# Mutating a helical minibinder against a SUF system NifU family protein

The starting design is a 68-residue minibinder of three helices, modelled against a bacterial NifU family protein of the SUF system, which assembles iron–sulfur clusters.

Target sequence: MNMGGLSGLDDLNEMYESIILDHYRNPRKSEKIENSDFEINVNNPFCGDELFIQLKINEGIVDDLSISGNGCAISQSSGSLLAESIQNLNKDQILILITNVRKMMKDEDISEEDRDSLGDIEALEGVKKFPVRIKCALLGWAGLEDLIKDKMTS

Starting design: ESIREKMRRVYNAAREAARRIKNEDDFADMVRRGQDFAKSLAEGDDRLRFRLDLFASKLYDEFFRQLQ

Backbone model:
């Protein structure tokens, strides 16, 4: 079939697709927690995605967390990847991680060491081929950034 | 219905929706309706749904770029 759009089904790396679908089907840290210290609800009105982020902080460290929501596979899997990556991190470590994810999505240079530290988060890089979906990929990361800058002092 | 036929339906729907876009709200509405359409076509197959969503997303970018 010579329909220009049909080749689009092969645009995403199959390994990246598998990581995304795994996190979509099996979201990590998705059960809401009681007595969280901070929480935020974020949404993307353009595609209807929603994420709810809860953090429990102990001595400046993320002690427990929950990220739950509904929406497209990209926003939900990205939330799951975020959730599994920030336990036991402090504010500065989280901000560095978020910065690296933003750089990856913008084709900005990331050191090989920083890129290696992303692990499965690298699957989100494939979303760059679909510019309309970049906001989906960054929804949770942007929400977390707002939350920790507002609520986690110094 | 075959995957090829479902892709053709997504292509035709996206093309028709793109012709009617006048502002950002129309674009957002197209994306949301396209997601609902892909969901219905996939009939519970979330891999197919994801692939149809990505296919539609590529079409939106292509059609919007041609209008600029």
């Amino acid at each position: 079939m010579n329909m220009g759009g049909l080749s689009g089904l092969d645009d995403l790396n199959e390994m990246y697709e598998s990581i995304i679908l795994d996190h979509y089907r099996n979201p990590r840290k998705s059960e809401k927690i009681e007595n969280s210290d901070f929480e935020i609800n974020v949404n993307n009105p353009f595609c209807g995605d929603e994420l709810f982020i809860q953090l429990k902080i102990n001595e400046g460290i993320v002690d427990d967390l929950s990220i739950s929501g509904n929406g497209c596979a990209i926003s939900q899997s990205s939330g799951s990847l975020l959730a599994e990556s920030i336990q036991n991190l402090n504010k500065d470590q989280i901000l560095i991680l978020i910065t690296n994810v933003r750089k990856m999505m913008k084709d900005e240079d990331i050191s090989e060491e920083d890129r290696d530290s992303l692990g499965d988060i690298e699957a989100l890089e494939g979303v760059k081929k679909f510019p309309v979906r970049i906001k989906c990929a960054l929804l949770g990361w942007a929400g977390l950034e707002d939350l920790i800058k507002d609520k986690m002092t110094s | 219905e075959s995957i090829r036929e479902k892709m053709r339906r997504v292509y035709n729907a996206a093309r028709e929706a793109a012709r009617r876009i006048k502002n950002e709200d129309d674009f957002a509405d197209m994306v949301r309706r396209g997601q609902d359409f892909a969901k219905s076509l996939a009939e519970g197959d979330d891999r197919l749904r994801f692939r149809l969503d990505l296919f539609a997303s590529k079409l939106y970018d292509e059609f919007f770029r041609q209008l600029q």

The binder's third helix supplies most of the interface. Its Phe50, Leu54 and Phe55 cover a hydrophobic surface running from target Leu6 and Leu12 to Ile20, Leu21 and Ile74, with salt bridges to target Asp11, Glu17 and Arg25 around the edge. The second helix lies against the target loop bearing Phe46 and Cys47, and the first touches the target's N-terminal segment.

Every structure and outcome here is a computed view of the interface, not a laboratory result. Each variant is compared with the parent sequence, the best design up to that point. Mutations always refer to the binder, as do residues not assigned to the target.

1. With F50E and D61S applied, predicted binding is greatly reduced. In the parent, Phe50 nestles among target Leu12, Glu17, Ile20, Leu21, Ala73 and Ile74, while Asp61 rests on target Pro131. The variant cannot be placed reliably. Burying a carboxylate among hydrophobic side chains and beside another acid is a likely cause, although D61S may contribute. Neither mutation is kept.

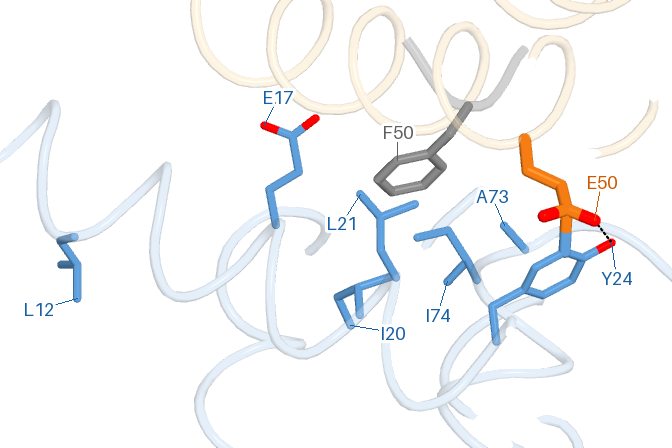
F50E, with the old side chain in gray, the new one in orange, and target Leu12, Glu17, Ile20, Leu21, Tyr24, Ala73 and Ile74 in blue. In every panel, a dashed line is a polar contact in that particular model; the discussion ignores those that don't recur across predictions.

2. Taken as a whole, the V31I/F50L variant is predicted to bind more tightly than the parent sequence. On the second helix, Ile31 retains the valine's contact with target Cys47 and, with its extra carbon, also reaches target Phe46. Leu50 stays hydrophobic but touches only target Leu21. Elsewhere, Asp46 comes to rest on target Tyr24. Better loop packing may outweigh the loss of the ring, or the smaller leucine may let the helix settle. Both mutations enter the parent.

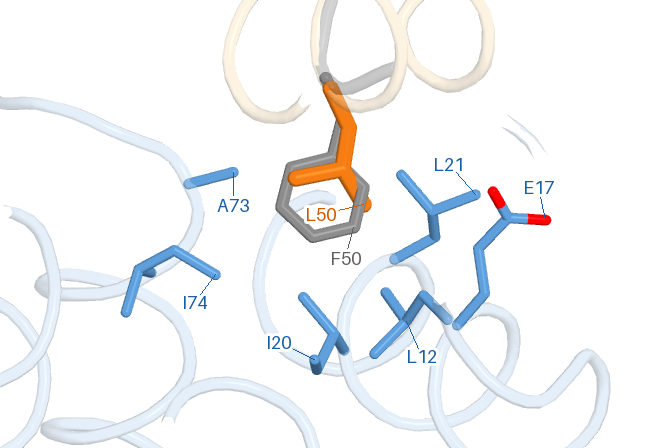
F50L among target Leu12, Glu17, Ile20, Leu21, Ala73 and Ile74.

3. The modelled interaction between the target and the R8Q/F27Y/K58A variant suffers. Gln8 only grazes target Met3, against which the arginine lay, while Tyr27 preserves the contact with target Val132. Ala58 still touches target Phe130 but cannot form the lysine's salt bridge to target Asp11. These peripheral losses may add up, and the parent is retained.

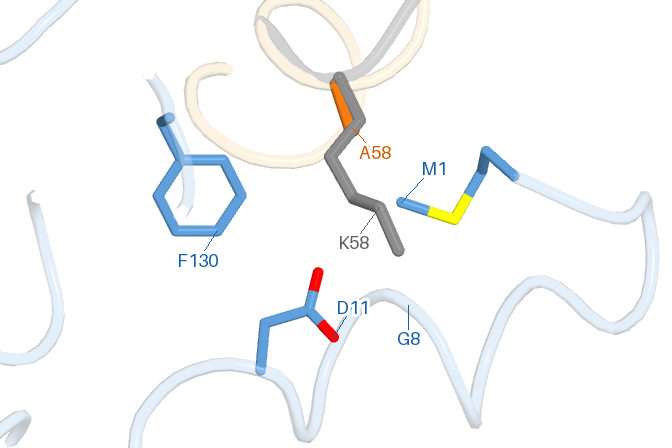
K58A with target Met1, Gly8, Asp11 and Phe130.

4. The Q35N/S57V/D61R variant, set against the parent sequence, is predicted to be a far weaker binder. In the parent, Gln35 and Ser57 both hydrogen-bond to target Arg133, Gln35 also bonds to the backbone of target Cys47, and Asp61 to that of target Val132. No dependable bound arrangement emerges for the variant. It may lose these bonds while bringing a positive charge near the target's arginine. The variant is discarded.

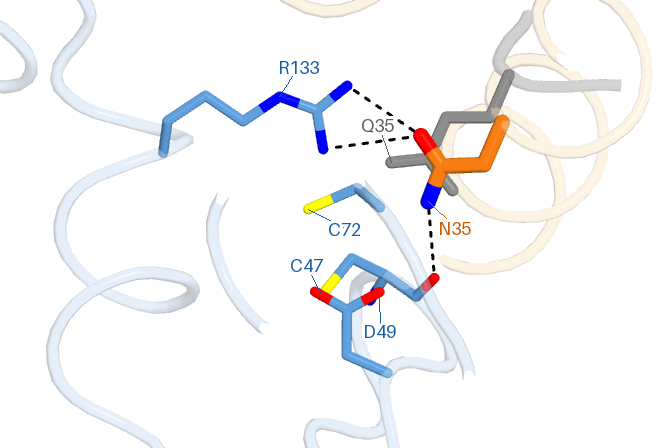
Q35N beside target Cys47, Asp49, Cys72 and Arg133.

5. Variant R8Q/D46S/F55L behaves in the prediction as a severely compromised binder. Gln8 again hardly reaches target Met3. Ser46 lies against target Tyr24 and Arg25 but lacks the aspartate's salt bridge to the latter. Leu55 finds no lasting partner, whereas the phenylalanine covered target Leu6. Both ends of the third helix's contact surface thus appear loosened, and the parent stands.

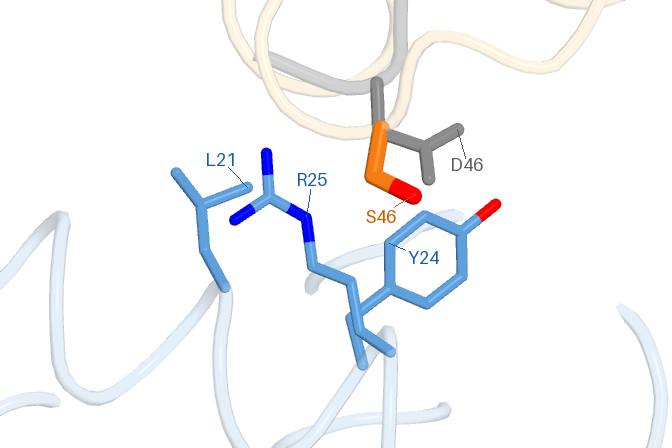
D46S facing target Leu21, Tyr24 and Arg25.

6. The D46S/F55L variant is expected to leave the binder much less able to bind the target. Ser46 again gives up the salt bridge, and Leu55 touches target Leu9 instead of Leu6. Because Arg8 is intact, the predicted loss does not require R8Q, though the comparison cannot separate the other two mutations. Neither is adopted.

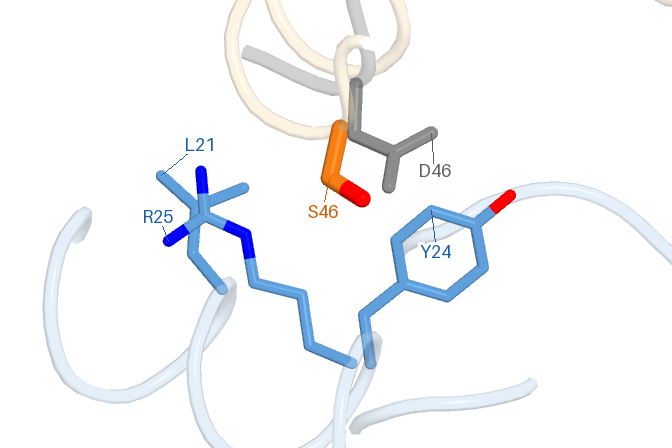
D46S near target Leu21, Tyr24 and Arg25.

7. With E24M, D46S and R49Y applied, predicted binding is enhanced. Met24 lays a flexible nonpolar chain on target Phe46, which the glutamate scarcely reached. Tyr49 replaces the arginine's hydrogen bond to target Tyr24 with ring packing, and Ser46 hydrogen-bonds to target Arg25. Nearby, Asp53 gains a salt bridge to target Arg133, and Leu54 reaches target Ile74. Added cover for the target's aromatic rings plausibly drives the gain. Serine is acceptable at position 46 in this setting, which turns suspicion toward F55L in variants 5 and 6, unless the new partners compensate for D46S. All three mutations are carried forward.

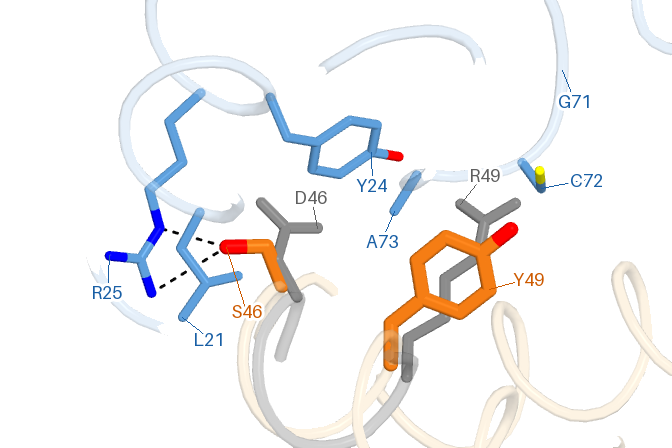
D46S and R49Y with target Leu21, Tyr24, Arg25, Gly71, Cys72 and Ala73.

8. Taken as a pair, Q35N and S57V are predicted to give tighter binding than the parent sequence. The shorter Asn35 keeps its contact with target Cys72 but gives up the hydrogen bonds to target Cys47 and Arg133. Val57 also forfeits a bond to target Arg133, and instead fits against target Phe130, Val132 and Arg133. Nonpolar packing seems to suit this spot, perhaps because Asp53 now satisfies the arginine's charge. The contrast with variant 4 points to D61R as the liability there, although the parent has also changed. Both mutations join the parent.

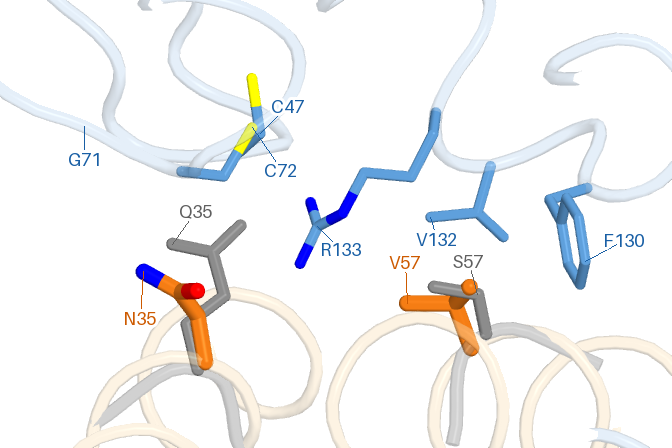
Q35N and S57V with target Cys47, Gly71, Cys72, Phe130, Val132 and Arg133.

9. The predicted interaction between the target and the R20E/F27Y variant is essentially unaffected. Position 20, on the first helix, has no persistent target contact with either charge. Tyr27 meets target Phe46, whereas the phenylalanine only brushed target Val132. The new contact brings no evident benefit, and the parent is unchanged.

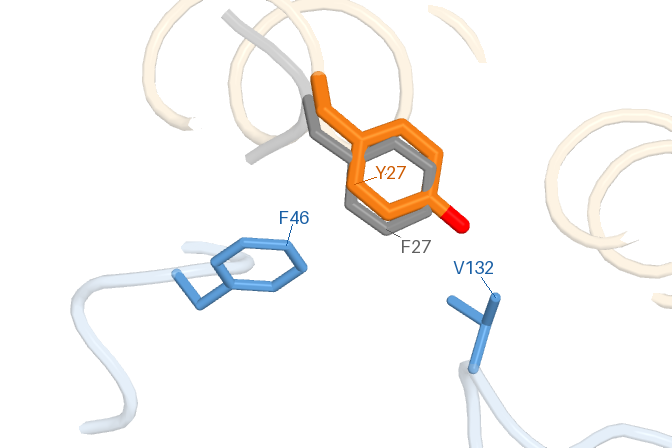
F27Y with target Phe46 and Val132.

10. The F27Y/E62Q variant, set against the parent sequence, is computed to be a roughly equivalent binder. Tyr27 again leans on target Phe46, and position 62 stays out of the interface as either acid or amide. Target Phe46 is already covered by Met24, Ala28 and Ile31, which may be why another partner adds little. Neither mutation is kept.

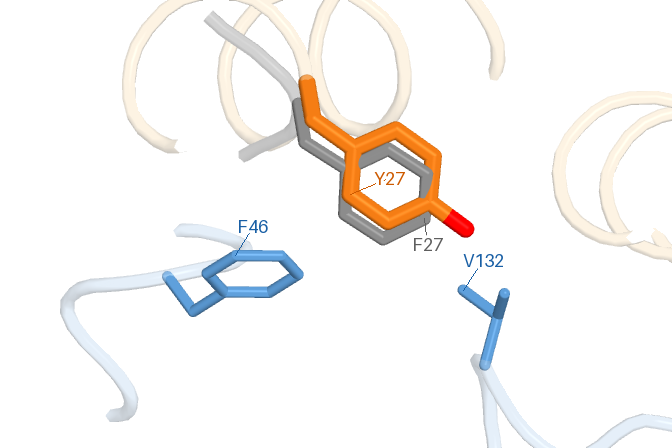
F27Y near target Phe46 and Val132.

11. Variant R47M/F55V behaves in the model as a badly compromised binder. The parent's Arg47 pairs with target Glu17 and lies across target Leu21, while Phe55 covers target Gly5 and Leu6. The variant has no well-defined placement. Methionine relieves the like-charge approach to target Arg25 but cannot form the salt bridge, and valine is probably too short to replace the ring. The result is consistent with the earlier losses on shrinking Phe55, and the parent stands.

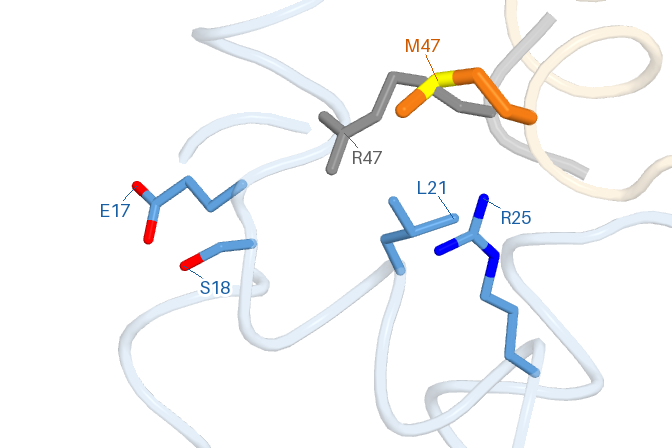
R47M beside target Glu17, Ser18, Leu21 and Arg25.

12. The K39I/Y49R/R51M variant is expected to leave the binder far less able to bind. In the parent, Lys39 hardly touches target Tyr24, Tyr49 rests on target Tyr24 and Ala73, and Arg51 lies along target Leu9 while pairing with target Glu17. The variant's position on the target is uncertain. Arginine at 49 was tolerated in earlier parents, so the lost salt bridge from position 51 is a reasonable suspect, though it is not isolated. The variant is discarded.

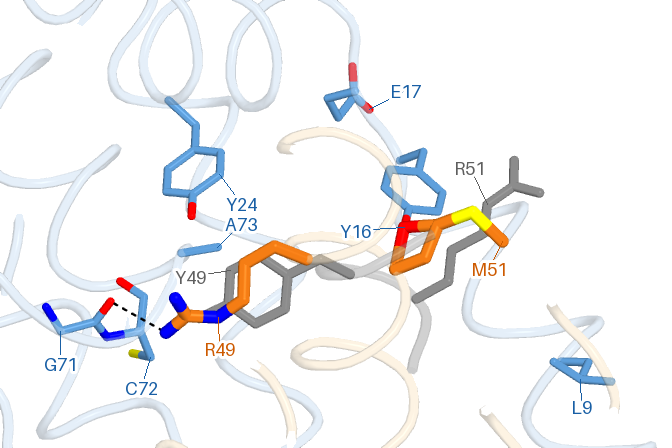
Y49R and R51M with target Leu9, Tyr16, Glu17, Tyr24, Gly71, Cys72 and Ala73.

13. With N35Y and L50M applied, binding is predicted to fall sharply. The parent's Asn35 sits against target Cys72, and Leu50 against target Ile20 and Leu21, but the variant yields no trustworthy complex. A tyrosine ring may crowd a site that accepts asparagine or glutamine. Methionine is the milder change, since position 50 accepts both leucine and phenylalanine, but it cannot be cleared. The parent is retained.

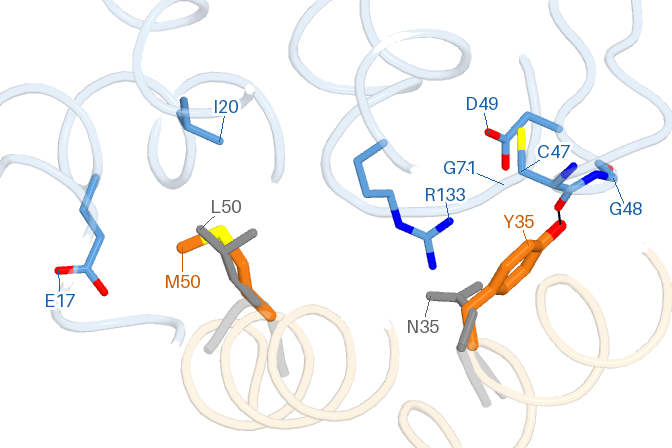
L50M and N35Y with target Glu17, Ile20, Cys47, Gly48, Asp49, Gly71 and Arg133.

14. Taken as a whole, the R8Q/R19K/K58A variant is expected to bind about as tightly as the parent sequence. Positions 8 and 19 have no stable target contacts before or after. Ala58 loses the salt bridge to target Asp11 but touches target Leu9 and Phe130, so that ion pair appears dispensable here. Variant 3, which shared two of these mutations, may have fared differently because Arg8 then touched the target, though the contacts do not settle this. The parent is unchanged.

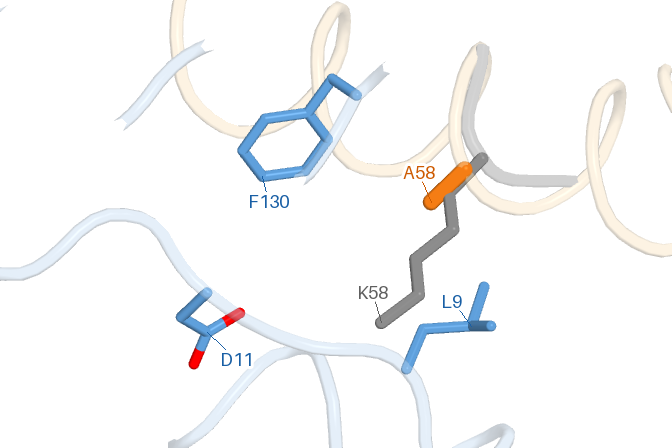
K58A with target Leu9, Asp11 and Phe130.

15. The modelled interaction between the target and the D53R/L54W variant suffers greatly. In the parent, Asp53 pairs with target Arg133, and Leu54 fits between target Ile74 and Phe130. No reliable binding mode is found for the variant. Charge reversal would turn attraction into repulsion, and tryptophan probably overfills the leucine's space. Either could suffice, and neither is adopted.

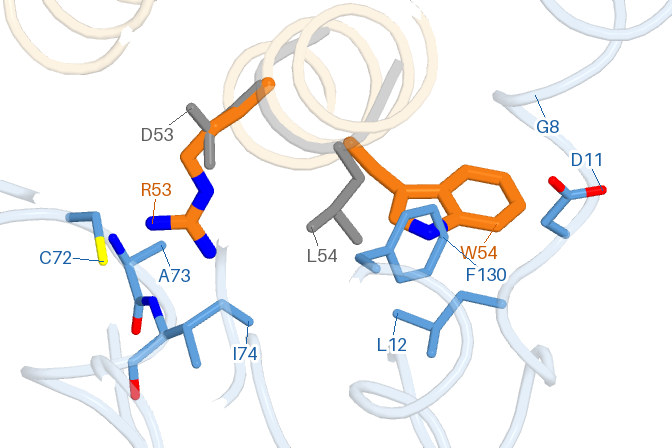
L54W and D53R, with the variant laid onto the parent's pose, near target Gly8, Asp11, Leu12, Cys72, Ala73, Ile74 and Phe130.

16. The Y11E/S46F variant, set against the parent sequence, is predicted to be a weaker binder. Position 11 holds no regular target contact in either form. Phe46 of the binder lies on target Tyr24 and Arg25 but cannot supply the serine's hydrogen bond. Farther away, Met7 loses target Leu6 and Phe55 loses target Gly5, suggesting that the bulky ring shifts the binder, although Y11E may contribute. The parent stands.

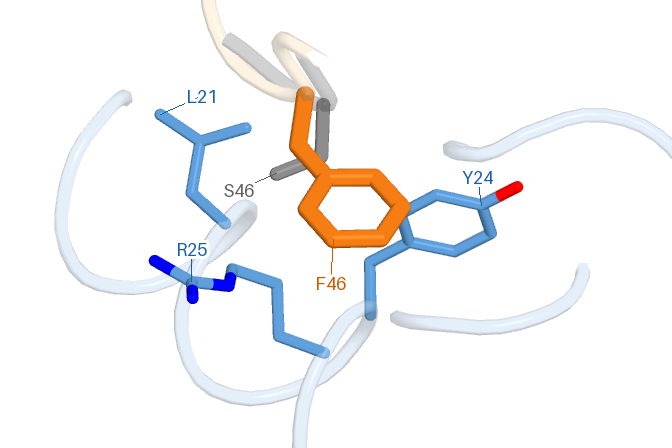
S46F facing target Leu21, Tyr24 and Arg25.

The best design overall is variant 8, which carries E24M, V31I, Q35N, D46S, R49Y, F50L and S57V. Its interface is modelled with confidence, and it is predicted to bind far better than the starting design.

Final design: ESIREKMRRVYNAAREAARRIKNMDDFADMIRRGNDFAKSLAEGDSRLYLRLDLFAVKLYDEFFRQLQ

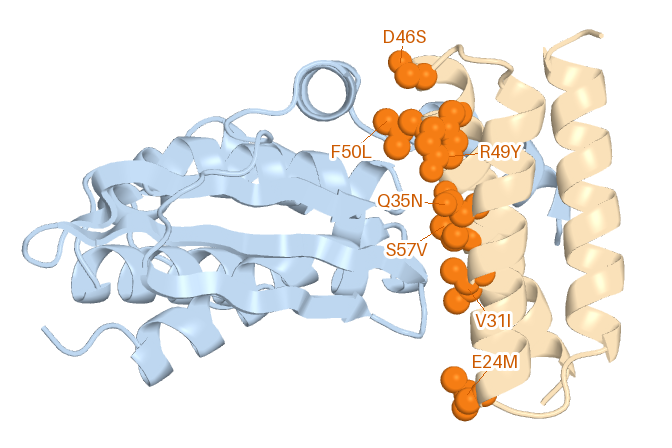
The final complex, with the target in pale blue, the binder in pale orange, and side chains that differ from the start as orange spheres.

For this target, the predictions favor a hydrophobic face on the binder's third helix: tyrosine at 49 against target Tyr24, leucine at 50 against target Ile20 and Leu21, leucine at 54 and valine at 57 around target Phe130, and phenylalanine at 55 over target Gly5 and Leu6. On the second helix, they favor methionine at 24 and isoleucine at 31 against target Phe46, with a compact asparagine at 35. At the rim, they favor arginines at 47 and 51 for target Glu17, aspartate at 53 for target Arg133, and a small polar residue at 46 for target Arg25. Positions 8, 19, 20, 27, 58 and 62 tolerate the changes tried in the final background. Because the mutations came in groups, the cautions are inferences: avoid an acid at 50, a smaller side chain at 55, large rings at 35, 46 or 54, loss of the arginines facing target Glu17, and positive charge at 53 or 61.